Editing a nanobody against a Tissierellales dUTPase

The target is dUTPase from Tissierellales: MNLEKLYKMQSELDNYIIKNRNITISEAELLDKTILALLVEVGELANATRCFKHWSTKGPESKERLLEELADIWHFYLSIGNQTGKRFETITIISMEKVVEVIQKNESCFNLNRNELIVKTLLEIYGNITENKYESTGKAIRVIGWLLDFTDEEVEQAYVKKHEENYRRQAEGY

The starting nanobody, numbered sequentially like the target rather than by an antibody scheme: QVQLVESGGGLVQVGGSLRLSCVVSGSDFEKNDVGWYRQAPGKRREMVADITRLLFLAYAGSVKGRFTISRDNAKKTSYLQMNNVKPEDTGVYYCRLEGEDNYWGQGTQVTVSS

Predicted starting complex, target first:
Amino acid sequence: MNLEKLYKMQSELDNYIIKNRNITISEAELLDKTILALLVEVGELANATRCFKHWSTKGPESKERLLEELADIWHFYLSIGNQTGKRFETITIISMEKVVEVIQKNESCFNLNRNELIVKTLLEIYGNITENKYESTGKAIRVIGWLLDFTDEEVEQAYVKKHEENYRRQAEGY
Amino acid sequence: QVQLVESGGGLVQVGGSLRLSCVVSGSDFEKNDVGWYRQAPGKRREMVADITRLLFLAYAGSVKGRFTISRDNAKKTSYLQMNNVKPEDTGVYYCRLEGEDNYWGQGTQVTVSS
Repeated sequence: MNLEKLYKMQSELDNYIIKNRNITISEAELLDKTILALLVEVGELANATRCFKHWSTKGPESKERLLEELADIWHFYLSIGNQTGKRFETITIISMEKVVEVIQKNESCFNLNRNELIVKTLLEIYGNITENKYESTGKAIRVIGWLLDFTDEEVEQAYVKKHEENYRRQAEGY
Repeated sequence: QVQLVESGGGLVQVGGSLRLSCVVSGSDFEKNDVGWYRQAPGKRREMVADITRLLFLAYAGSVKGRFTISRDNAKKTSYLQMNNVKPEDTGVYYCRLEGEDNYWGQGTQVTVSS
């Protein structure tokens, strides 16, 4: 994932929206609203995974729906970085199985199945957002994409597609 | 007060191995991601390896397959195992603890000689 490109794209869209809609709220209020929107989109992804519905036999929603929600998460995450001057840099994630070769005292993470890891990672995203841990938030968002079987390339393309749609909506007078 | 102390640096021959340690005090180490960075003279500090609290790993392309990051939460310690070292691995190695604020150690020198 080329995060430098995505941060630039997000900045251009955000600035265009502010200018095009004559948005006059304070920077602090805009940041609060953007953080809240990120929290909402994390919840939408959780709903689409159905990971917390132990009473149900239904699986996750479509791959397209999951990818759209993940793209919305990245949209607001990148916006927060641009508003605060914080950055997440791309790192290569090696599979959870490589971690097994390292002896760790926190065995609860070691024995979790995929669905349990999805639940814990979503909780981590919420915790990191509320604790203002920007880089750790980005790491967890990237990990959730990996746990849902998305490549970095698929996530980037979903972001680009959604970004182009958002630009078109603004240019068409929405 | 959060303190990070790196150790294990020194002189190593090309193709050799070193193990770096970072002991953390004054924090909830287990609640934060831990990383290793390095800086060669005249260059920017660069990420080498990272390990999240949920034990997901990341490596710079230049060290992947040669270096291994680990953490021991009970000892509040992170390790960087450096194998098959190269001259370009020379630099000061820093431990980083990521929280609301970033915390850095003082660094440990690694020098790779031919």

All structures and binding changes here are computed predictions, not measurements.

The first mutant combines A58F in CDR2 with E100R in CDR3, and may well bind more tightly than the starting design. The binder shifts on the target, and where its alanine met target I91, the phenylalanine lies against K139 and V143. Position 100 trades a contact with target N132 for glancing ones nearby. An aromatic ring covering a valine and a lysine's hydrocarbon stem is a plausible source of the gain, though neither edit is isolated. Both carry forward as the current lead.

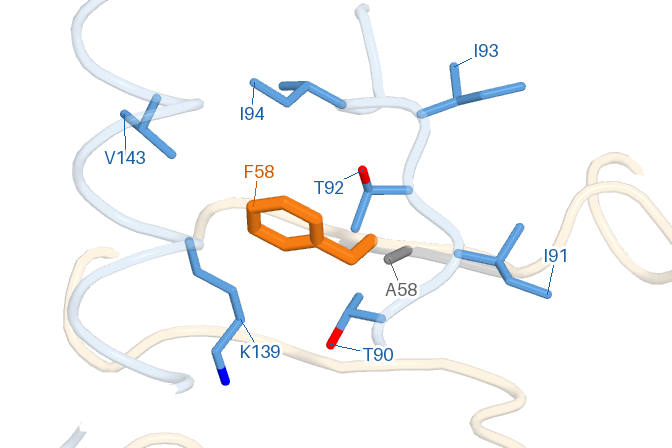
A58F near target I91, K139 and V143, with the old side chain gray, the new one orange and target residues blue. These views use one predicted model apiece and draw its polar contacts as dashes; only those that persist from model to model count as bonds in the text.

Relative to the current lead, D33Q in CDR1 makes for a poorer predicted binder. The aspartate forms a salt bridge with target K139 and a hydrogen bond with S136. Neutral glutamine still touches K139 but makes neither bond, and the binder's E98 loses its own bridge to that lysine. These losses seem to outweigh any relief from removing a negative charge near target E124.

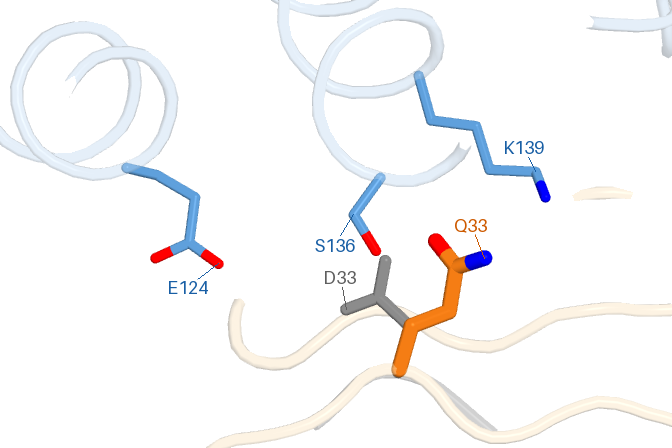
D33Q with target E124, S136 and K139.

Next come L54D in CDR2 and G99W in CDR3, and the resulting binder is predicted to be much looser than the lead. Leucine rested on target K120; aspartate forms a salt bridge there but also sits near negatively charged E124. The tryptophan finds no stable partner, and binder E98 loses contact with target S136 and its bridge to K139. Charge repulsion or a crowded CDR3 could be responsible.

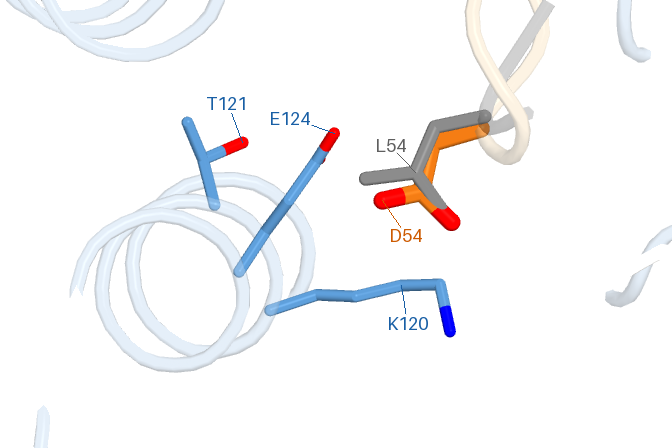
L54D beside target K120, T121 and E124.

In a couple of words, the forecast for D50Q in CDR2 with E98K in CDR3 is much worse. In the lead, both acidic residues form salt bridges with target K139. This mutant neutralizes one and reverses the other, which could leave two lysines repelling each other. It cannot be placed reliably on the target, so its new contacts are unknown.

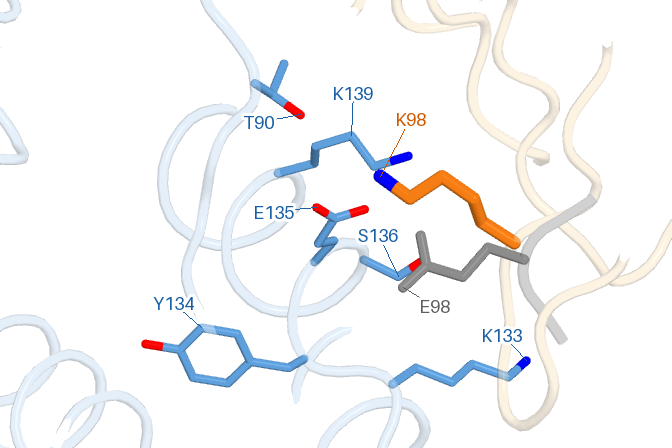
E98K laid onto the earlier design's pose, near target E135, S136 and K139.

According to the prediction, the mutant with Y59L in CDR2 and G99A in CDR3 binds better than the lead. Tyrosine only grazed target I91 and T92, whereas the leucine's backbone hydrogen-bonds to that of I93, on a target strand. Position 99 just brushes target K133 either way. The smaller residue at 59 may let the backbones pair, although the alanine could also contribute. Both edits join the lead.

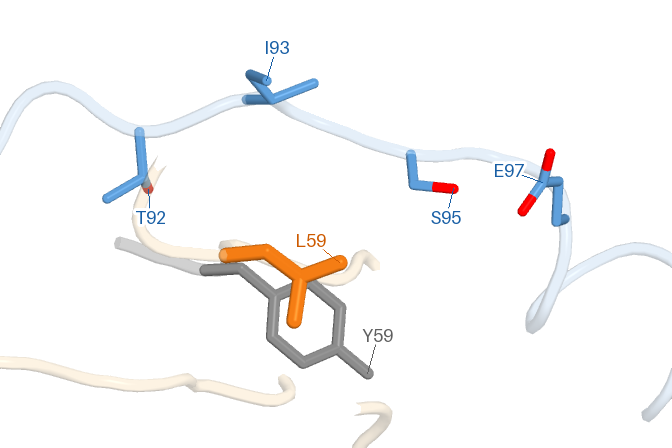
Y59L alongside target T92, I93 and S95.

Together, L55W and F58L in CDR2 weaken the modelled association. Tryptophan extends position 55's reach from target V102 to I103, N106 and E107. At 58, leucine keeps target K139 and picks up T92 but gives up I94 and V143. Losing that hydrophobic cover may be the cost, or the tryptophan may be too bulky despite its wider reach.

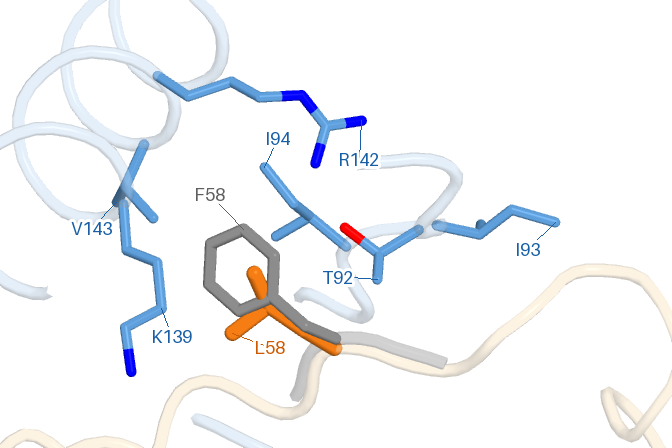
F58L among target T92, I94, K139 and V143.

A mutant pairing L54D with E98V may well bind about as tightly as the lead. The aspartate gives up leucine's packing against target K120 and E124 and again sits near E124's charge. Valine keeps a contact with target E135 but loses the glutamate's hydrogen bonds and its bridge to K139. Relief of repulsion from E135 may compensate, as may new contacts from binder L55 and L57 to target K98 and E97. L54D is thus tolerable in some settings, but the lead stays unchanged.

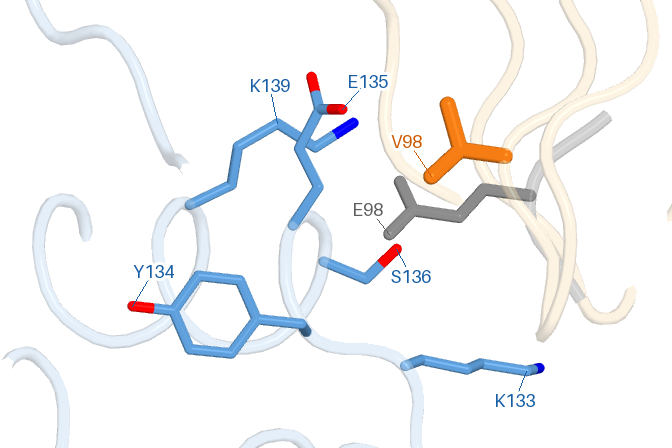
E98V with target E135, S136 and K139.

L57P in CDR2 gives a roughly equivalent predicted binder. Proline has no amide hydrogen to donate, and the leucine's backbone hydrogen bond to target S95 disappears. The ring still touches target K98 and adds I94, while neighboring binder residues gain some contacts and lose others. The exchanges appear to balance, and the edit is not kept.

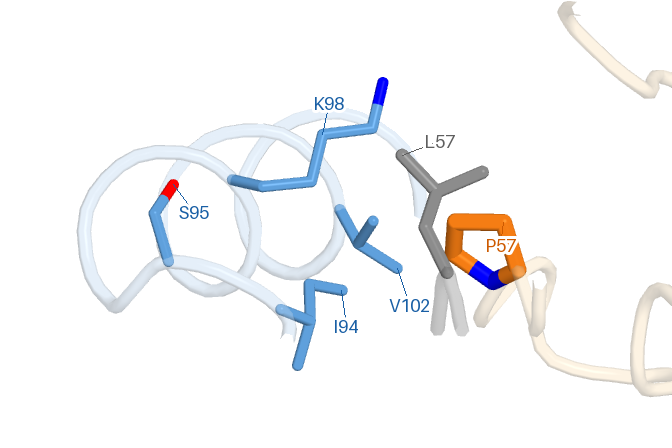
L57P near target I94, S95 and K98.

With L54H, the resulting binder is expected to be far looser than the lead. Histidine hydrogen-bonds to target E124 but loses the leucine's contact with K120, and binder R100 parts from target E131. A rigid polar ring may fit poorly here. The contacts don't fully explain the drop, since the previous two mutants also lose K120 without a net penalty.

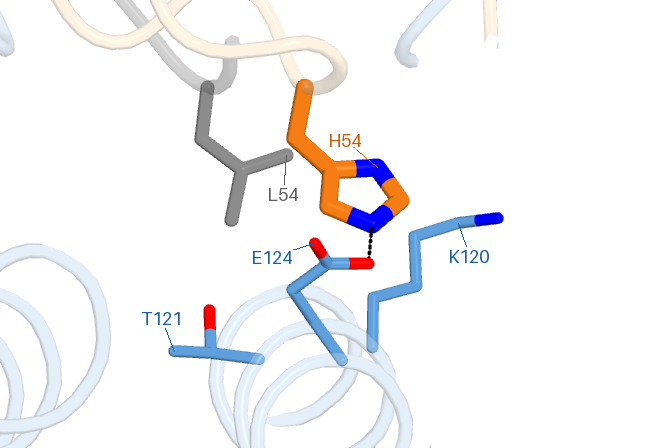
L54H with target K120, T121 and E124.

The one-word prediction for A99E in CDR3 is neutral. Like alanine, glutamate only skims target K133, and no salt bridge results despite the opposite charges. Next door, binder E98 gains a contact with K133 and loses its bridge to K139, which suggests that bridge is dispensable. The lead keeps its alanine.

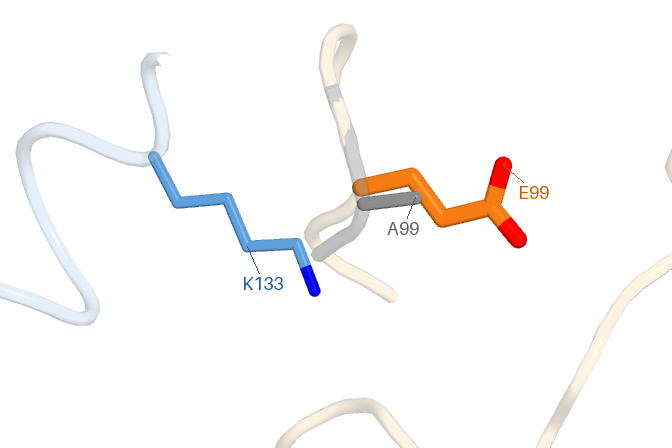
A99E beside target K133.

The prediction has D50H with F56L, both in CDR2, binding far worse than the lead. Aspartate 50 supplied a salt bridge to target K139, while phenylalanine 56 nestled among target V99, L117, V143, W146 and L147. Histidine removes the negative charge, and leucine may underfill the hydrophobic patch. No dependable binding arrangement emerges, and either edit could be the cause.

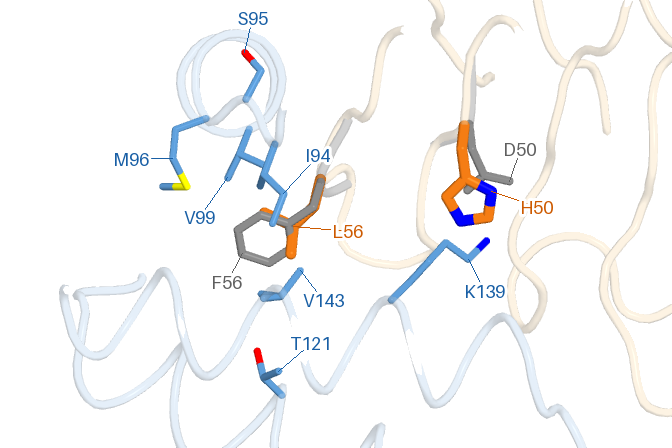
F56L and D50H laid onto the earlier design's pose, near target V99, K139 and V143.

Relative to the lead, L55G in CDR2 strengthens the predicted association. Leucine lay against target V102, and glycine makes only faint contact there. The surroundings gain instead: binder I51 reaches target K98, L57 reaches E97, and framework R71 reaches V102. Removing the side chain probably lets the loop bend and settle closer to the target helix. This mutant becomes the current lead.

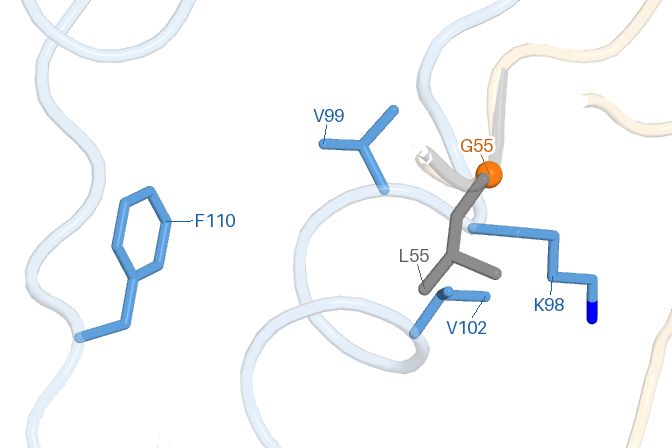
L55G facing target K98, V99 and V102.

Carrying N32H in CDR1 and F56H in CDR2, the next mutant may well bind far less tightly than the lead. Position 32 keeps its hydrogen bond to target K133. Histidine 56 retains target V99 and V143 but loses M96, W146 and L147. The binder shifts, breaking the backbone bond from its L57 to target S95. A smaller, polar ring in a hydrophobic site is the likelier culprit, though it is not tested alone.

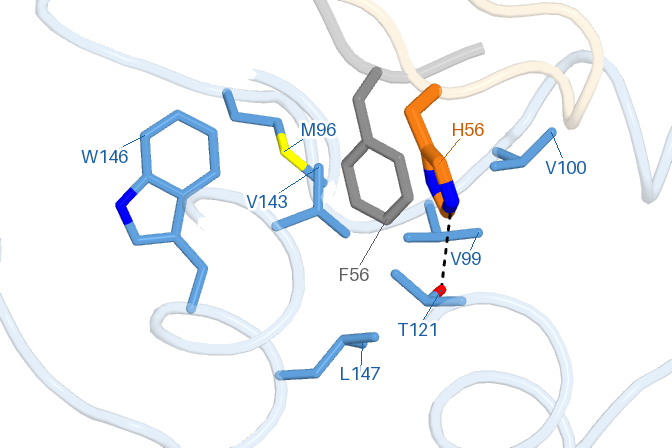
F56H among target M96, V99, V143, W146 and L147.

L54V and L57A together make a much poorer binder in the model. Valine leaves target K120 and E124, forming a backbone hydrogen bond to N106 instead. Alanine loses the leucine's backbone bond to target S95 and its packing on S95, E97 and K98. Binder I51, F56 and R71 shed contacts too, so shortening both leucines appears to unseat CDR2.

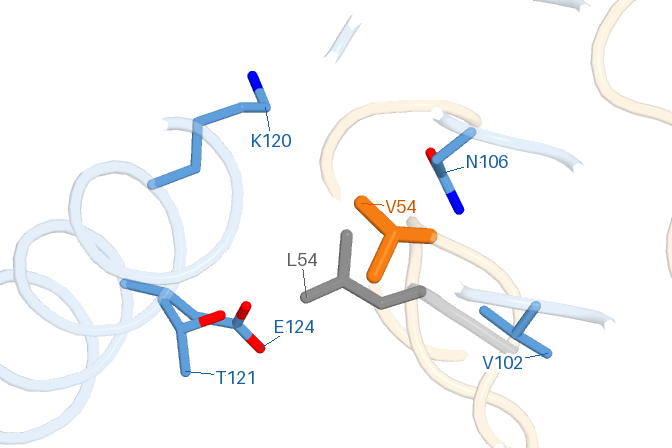
L54V with target N106, K120 and E124.

For D50G with R53D in CDR2, the computed result is a far looser binder than the lead. Glycine abandons the salt bridge to target K139. At 53, an arginine resting on target E124 becomes an aspartate whose charge repels it. The backbone bond from binder L57 to target S95 also goes. Both edits plausibly spoil the charge match, in unknown proportions.

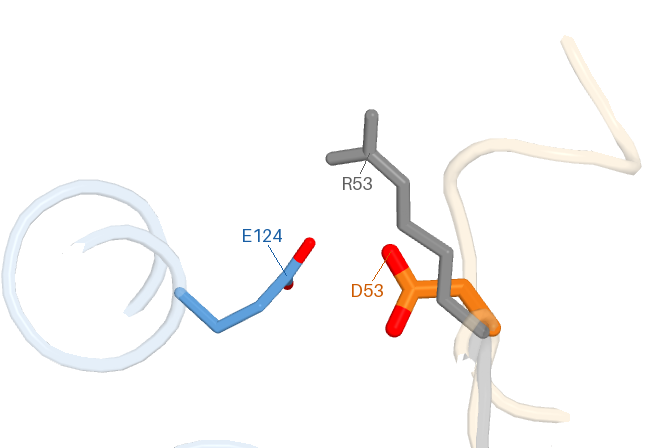
R53D near target E124, with the old binder laid onto the new pose.

Summed up briefly, the outlook for L59A with E98Q is much worse. Alanine loses the backbone bond to target I93. Glutamine hydrogen-bonds to target E135 and K139 but gives up the salt bridge and the bonds to S136. The binder shifts, and its L57 comes unpaired from target S95. Since position 98 accepted valine in another combination, disrupted strand pairing may matter more here.

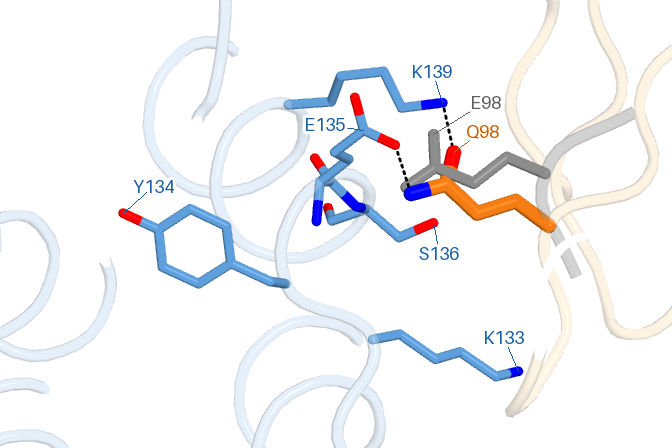
E98Q with target E135, S136 and K139.

The best design overall carries L55G, A58F, Y59L, G99A and E100R. It has a confidently modelled interface and is predicted to bind far better than the start.

Its sequence is: QVQLVESGGGLVQVGGSLRLSCVVSGSDFEKNDVGWYRQAPGKRREMVADITRLGFLFLAGSVKGRFTISRDNAKKTSYLQMNNVKPEDTGVYYCRLEARDNYWGQGTQVTVSS

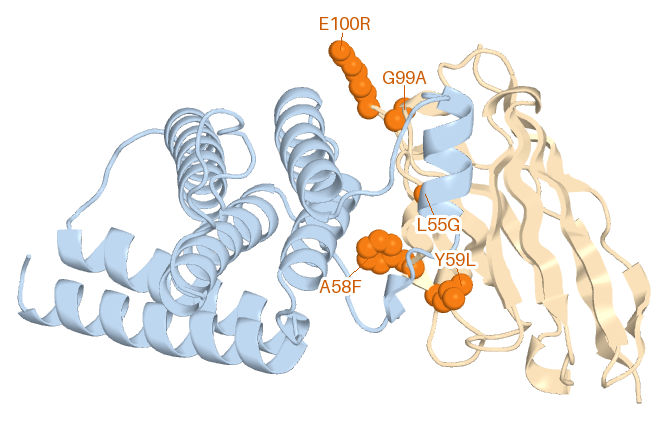
The final complex, with the target pale blue, the binder pale orange and side chains that differ from the start as orange spheres.

The predictions favor a binder whose CDR2 supplies large hydrophobic rings: F56 against target M96, V99, V143, W146 and L147, and F58 against I94, K139 and V143. Beside them, leucines at 57 and 59 pair their backbones with target S95 and I93, though proline is tolerated at 57. Glycine is preferred at 55, apparently making room for its neighbors, and leucine is the safest choice at 54.

Around target K139, the predictions favor aspartates at binder positions 33 and 50, with R53 facing target E124 and N32 bonding to K133. The evidence is direct for D33, while the other three change only in pairs. Binder positions 98 and 99 look more forgiving. The changes to avoid are histidine at 54 and the loss of D33 and, less certainly, the loss of D50, smaller or polar residues at 56 and 58, alanine at 57 or 59, bulk at 55 or 99, and like charges at 53 or 98 facing target E124 or K139.